Design review of a minibinder against a Chloroflexota cupin domain-containing protein

The target was a cupin domain-containing protein from a Chloroflexota bacterium, or possibly one domain of it: MSGSVEQRLRAEAEHCYQWSNGPGAEYAVHTHPYRKILYVERGGITFTPTAGAAIVMRAGDRVDLPANTPHGAVVGSDGVVCWEGRAKAAEP

The starting design was a 93-residue minibinder: DKLYKKILSKLSPEERKHAKDALRIIRRNTSKARRRIRRAKKRGLSRREFKKEAQSIWNEAREKIMDELFEKGYNFAYKLGGVIDDEYNELIN

Computed backbone of the complex, before any changes:
């Protein structure tokens, strides 16, 4: 597989950075005013949009979270390490 | 200043000329988060509810910090996530 999740993210997003959280961490419902691209580098996390199905993610998985989409999240039992950024406006 | 030293340790010599501004941005947003977490603790929440709210407050602060740093052109912001996470771990533990 060519490229790390960081490299893949940087090809399609700006303001890229890594973060992590411990097992079972929960995020309250929130929104972002930008389109977010996120890759899971290690572990797992489940995003829970208020409208729609949960998005279960494991290492290597990618999600495209549209701007202003209310969602929460729960970190998996092994914790999570993610890379995220703002989607580039390059392609309509 | 322990936070400032942590920030400096992540930055190249060239990046360090912006370290004080990065410190200001991190400290401002984490100070706001600390106050919100203290208020949440006083609301009589269960331990689980408190940890969930505290985690959400801190994650919001981290996002604001990263956004502000990147908006100023400080691409070194990606190196500072661990510094911010360390501050939370000290606060909550």

The site lay mainly on the target's strands and adjoining loops, and mixed aromatic residues such as Tyr17 and Tyr27 with charged ones such as Glu26, Lys36 and Arg86. The starting binder met it chiefly through helix 3. All structures and binding outcomes here were predicted by computation, with no affinity measurements behind them. Each step was made on the best design so far.

The first step was Ser56→Asp in the binder's helix 3, where the serine hydrogen-bonded to the backbone of target Ala28. Predicted binding was much weaker, and the variant could not be placed reliably. Aspartate adds charge and cannot donate a hydrogen bond as serine can, either of which may have mattered so close to the target's backbone.

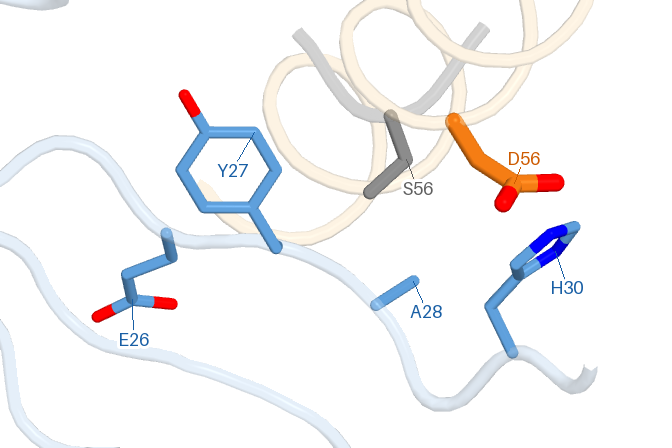
Ser56→Asp, with the old side chain in gray, the new one in orange, and target Glu26, Tyr27, Ala28 and His30 in blue. In every panel, a dashed line is a polar contact in that particular model; the text counts only contacts that most of the models share.

Glu63→Asp + Phe70→Ile changed the same helix. Glu63 formed a salt bridge with target Lys36 while lying near the like-charged Glu84, and Phe70 rested against target His15. The pair was predicted to be very damaging, leaving the bound arrangement uncertain. The shorter acid, the lost ring or both could have been responsible.

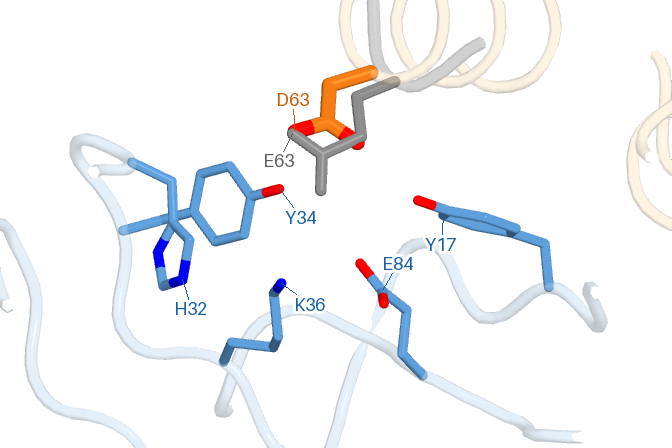
Glu63→Asp beside target Tyr34, Lys36 and Glu84.

Phe70→Thr replaced only the ring that lay against target His15. Predicted binding was sharply reduced, with no dependable complex. A small polar side chain probably could not cover the same surface.

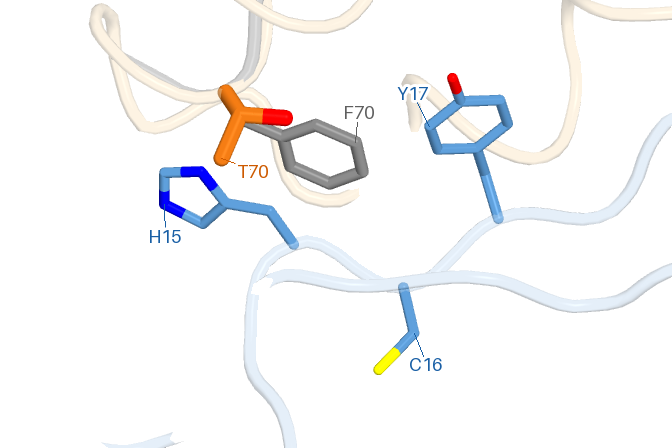
Phe70→Thr laid onto the earlier design's pose, near target His15, Cys16 and Tyr17.

Phe70→His offered target His15 a different ring. It was predicted to impair binding severely, and the binder's placement was again unclear. Aromaticity alone seemed insufficient, perhaps because histidine is smaller and more polar than phenylalanine.

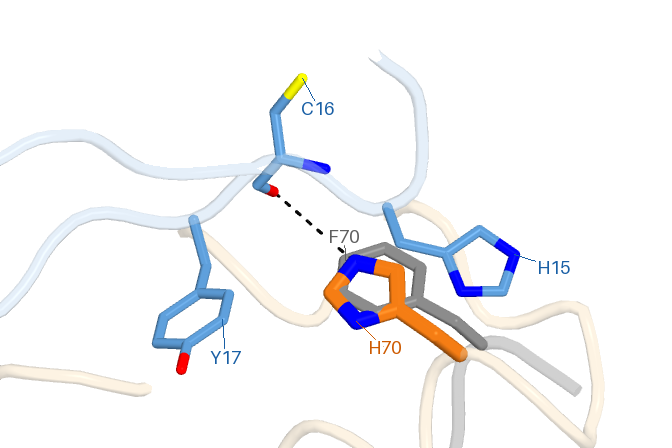
Phe70→His beside target His15, Cys16 and Tyr17.

Asn29→Tyr altered a helix 2 residue that had no persistent contact with the target. It was predicted to be tolerated, with binding about unchanged, and was not kept. The tyrosine did not engage the target either, which likely explained the neutral result.

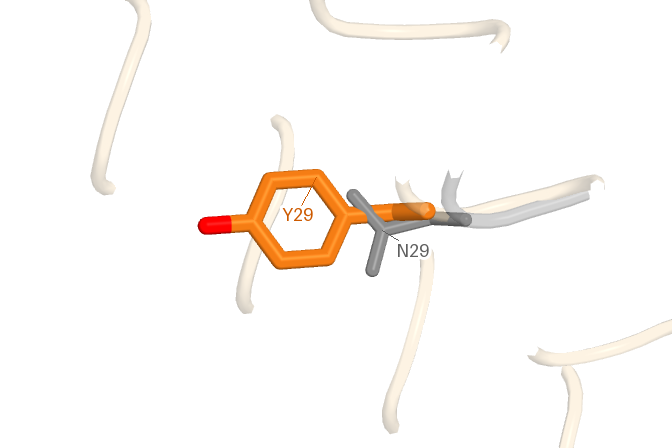
Asn29→Tyr, with no target residue near enough to be drawn.

Met66→Tyr + Phe70→Arg replaced helix 3 residues that touched target Tyr17 and His15, respectively. Predicted binding was far weaker, and no trustworthy complex emerged. Tyrosine may have crowded the interface, or arginine may have been a poor substitute for a nonpolar ring.

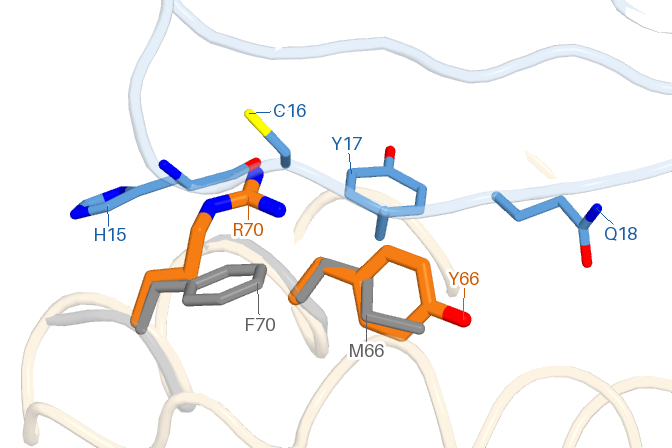
Met66→Tyr + Phe70→Arg laid onto the earlier design's pose, near target His15, Tyr17 and Gln18.

Glu63→Leu + Phe70→Val put aliphatic side chains in place of the acid paired with target Lys36 and the ring against His15. The combination was predicted to be highly damaging. With no reliable bound model, the cost of removing the charge could not be separated from that of removing the ring.

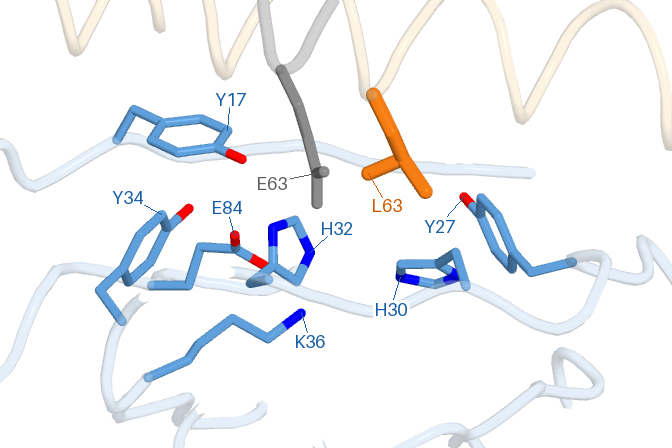
Glu63→Leu among target His30, Tyr34, Lys36 and Glu84.

Phe70→Val was then made alone, opposite target His15. Predicted binding was greatly reduced, and the binder found no convincing position. Valine was therefore enough to account for the previous outcome, and hydrophobicity without phenylalanine's broad face appeared inadequate.

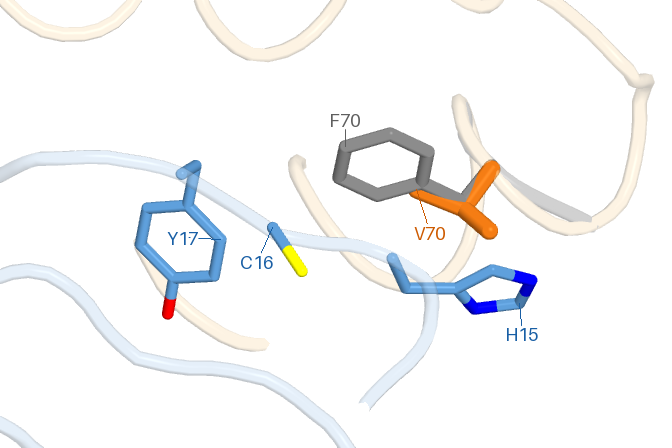
Phe70→Val laid onto the earlier design's pose, near target His15, Cys16 and Tyr17.

Lys52→Ala + Glu63→Asp shortened two helix 3 side chains. Lys52 lay against target Glu26 and formed a salt bridge with it, while Glu63 paired with target Lys36. The step was predicted to impair binding heavily and left the docking unresolved. Both bridges may have suffered, but neither mutation was isolated. The starting sequence remained the best design so far.

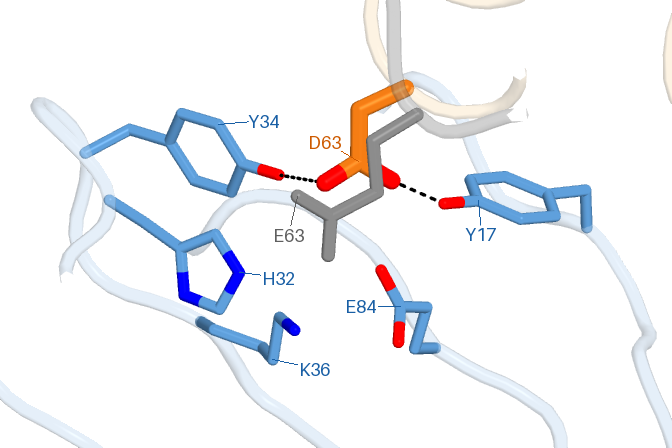
Glu63→Asp with target Tyr17, His32, Tyr34, Lys36 and Glu84.

Lys72→Glu + Asp85→Ser came next. Lys72 in helix 3 had no lasting target contact, and Asp85 in helix 4 only grazed target Ser20. Predicted binding was improved, and both mutations were carried forward. Ser85 hydrogen-bonded to the backbone of Ser20, while Glu72 stayed out of the interface. Binder Gly82 gained a backbone-to-backbone hydrogen bond with target Gln18, binder Asp86 a hydrogen bond to target Ser20, and binder Tyr78 a contact with target Trp83. The small, neutral serine may have let helix 4 settle against the strand, although a contribution from Glu72 could not be excluded.

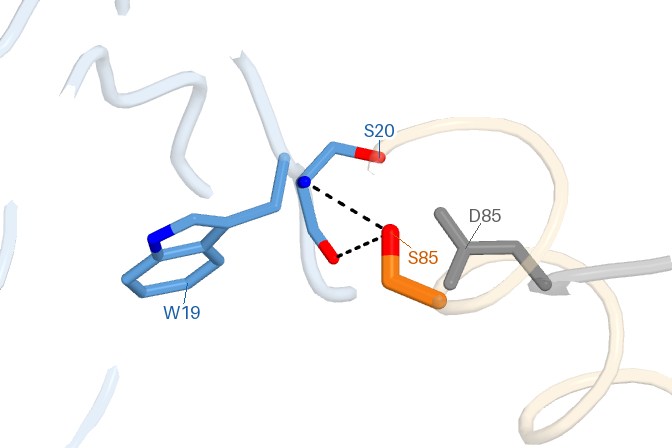
Asp85→Ser beside target Trp19 and Ser20.

Tyr78→Glu exchanged a helix 4 ring, which leaned on target Tyr17 and Trp83, for an acid. The mutation was predicted to be advantageous and was kept. Glu78 formed a salt bridge with target Arg10, suggesting that a complementary charge suited this spot better than aromatic packing. Binder Arg62 also gained a hydrogen bond to target Tyr17, and binder Ser85 now touched target Trp19.

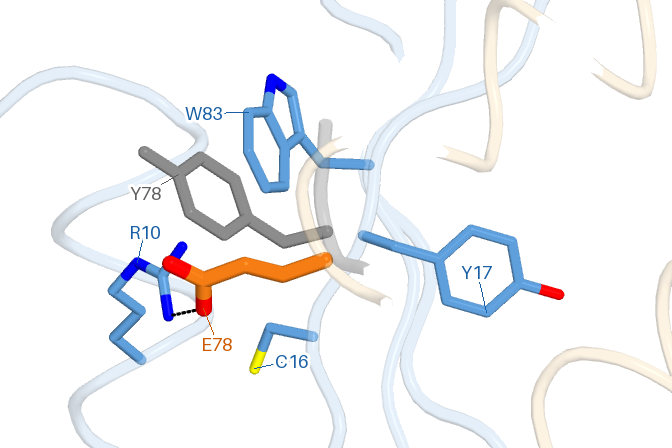
Tyr78→Glu among target Arg10, Cys16, Tyr17 and Trp83.

Arg62→Glu reversed the charge of a helix 3 residue that hydrogen-bonded to target Tyr17 and lay against both Tyr17 and Trp19. Predicted binding was much weaker. Glu62 held no stable contact, and the binder lost the Gly82 bond to target Gln18 and the Arg48 salt bridge to target Glu26. New bridges from binder Lys52 and Glu71 to target Glu26 and Arg86 did not compensate. Arginine's length and positive charge probably suited the aromatic rings, and an acid may have been repelled by target Glu84.

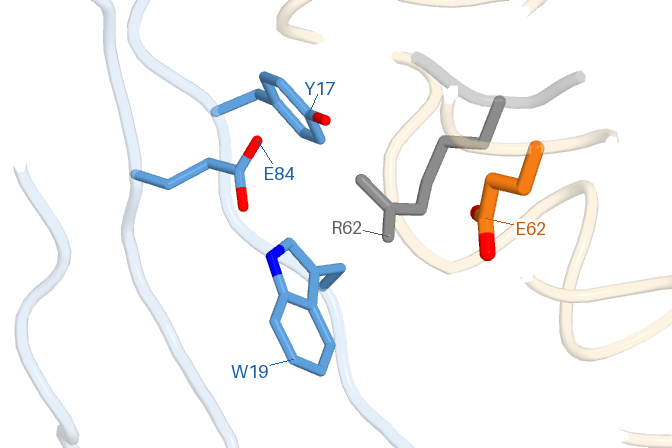
Arg62→Glu near target Tyr17, Trp19 and Glu84.

Ser56→Asn placed a neutral amide where serine bonded to the backbone of target Ala28. It was predicted to be very damaging. Asparagine kept that hydrogen bond and added packing against Ala28, so the contacts did not explain the result.

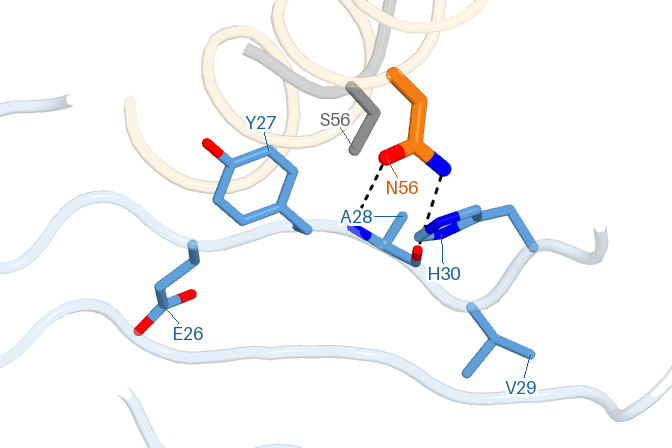
Ser56→Asn alongside target Glu26 through His30.

Lys52→Ile replaced a lysine that by then lay across target Glu26, Tyr27 and Ala28. Predicted binding was reduced, and the lysine stayed. Isoleucine still met Glu26 and Ala28 but no longer Tyr27. Its shorter reach, or the missing positive charge near Glu26, may have been the cause.

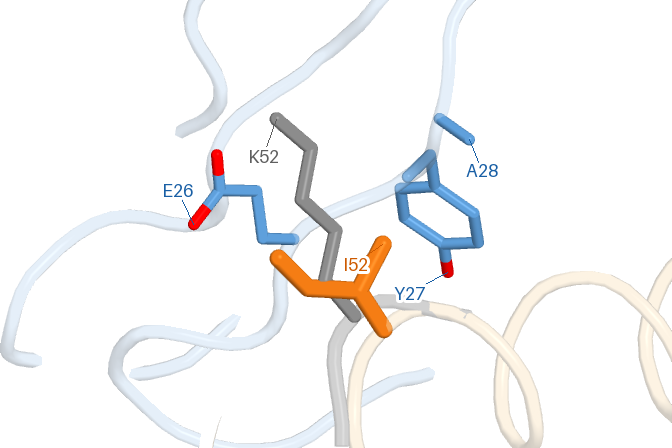
Lys52→Ile beside target Glu26, Tyr27 and Ala28.

Asn59→Gly removed a helix 3 side chain that rested on target Tyr27. Predicted binding was stronger, and the mutation was retained. Glycine only brushed target Asn21 and Tyr27, but binder Gln55 gained a backbone hydrogen bond to Asn21 and contact with target Gly22. Binder Lys52 moved from target Glu26 to Gly24, while binder Arg48 lost its bridge to Glu26 and Ser56 its bond to target Ala28. Removing bulk probably let the helix reseat itself, outweighing glycine's usual cost to helix stability.

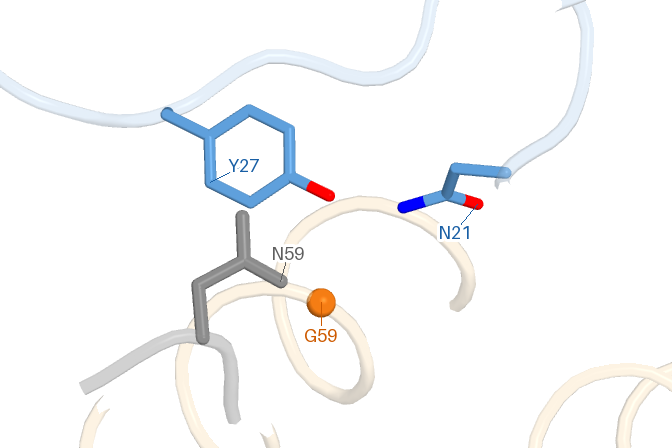
Asn59→Gly near target Asn21 and Tyr27.

Ser56→Gln + Asn89→Arg lengthened two polar side chains. Ser56 now touched target Glu26 and bonded to its backbone, and Asn89 in helix 4 hydrogen-bonded to target Ser20. The pair was predicted to impair binding greatly and gave no credible complex. Crowding at position 56 would fit the other serine replacements, but the arginine could also have contributed.

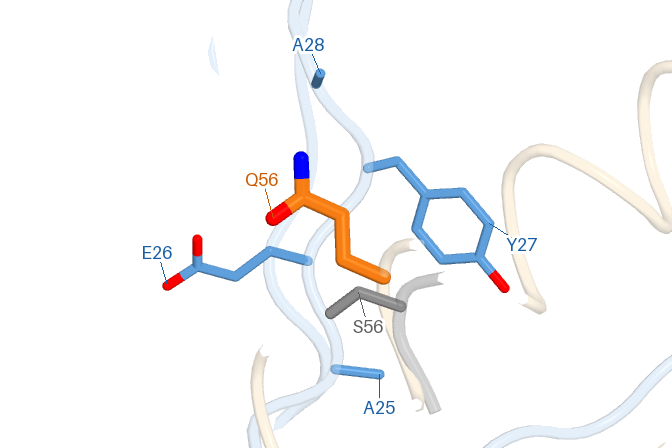
Ser56→Gln laid onto the earlier design's pose, near target Ala25 through Ala28.

The best design overall carried Asn59→Gly + Lys72→Glu + Tyr78→Glu + Asp85→Ser. Its predicted binding was far stronger than the starting design's, and its interface was modelled with confidence. Its sequence was: DKLYKKILSKLSPEERKHAKDALRIIRRNTSKARRRIRRAKKRGLSRREFKKEAQSIWGEAREKIMDELFEEGYNFAEKLGGVISDEYNELIN

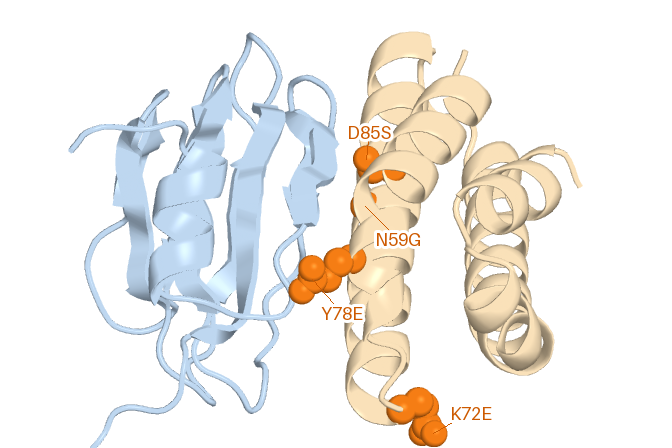
The whole final complex, with the target in pale blue, the binder in pale orange and the side chains that differ from the start as orange spheres.

The predictions favored a binder whose helix 3 covered the target's aromatic residues, with Phe70 against target His15 and Tyr17 and Arg62 against target Tyr17 and Trp19. They preferred small residues where the helices passed the target's strands: serine at 56, glycine at 59 and probably serine at 85, with Gly82 bonding to the backbone of target Gln18. They also favored an acid at 78 facing target Arg10, and lysine over isoleucine at 52. In the final model, binder Glu63 and Asp67 paired with target Lys36 and Arg86, Met66 lay on target Tyr17, and Gln55, Glu60 and Asn89 supplied hydrogen bonds, although none was tested alone. The changes the predictions most clearly disfavored were replacing the phenylalanine at 70, enlarging the serine at 56 and reversing the charge at 62.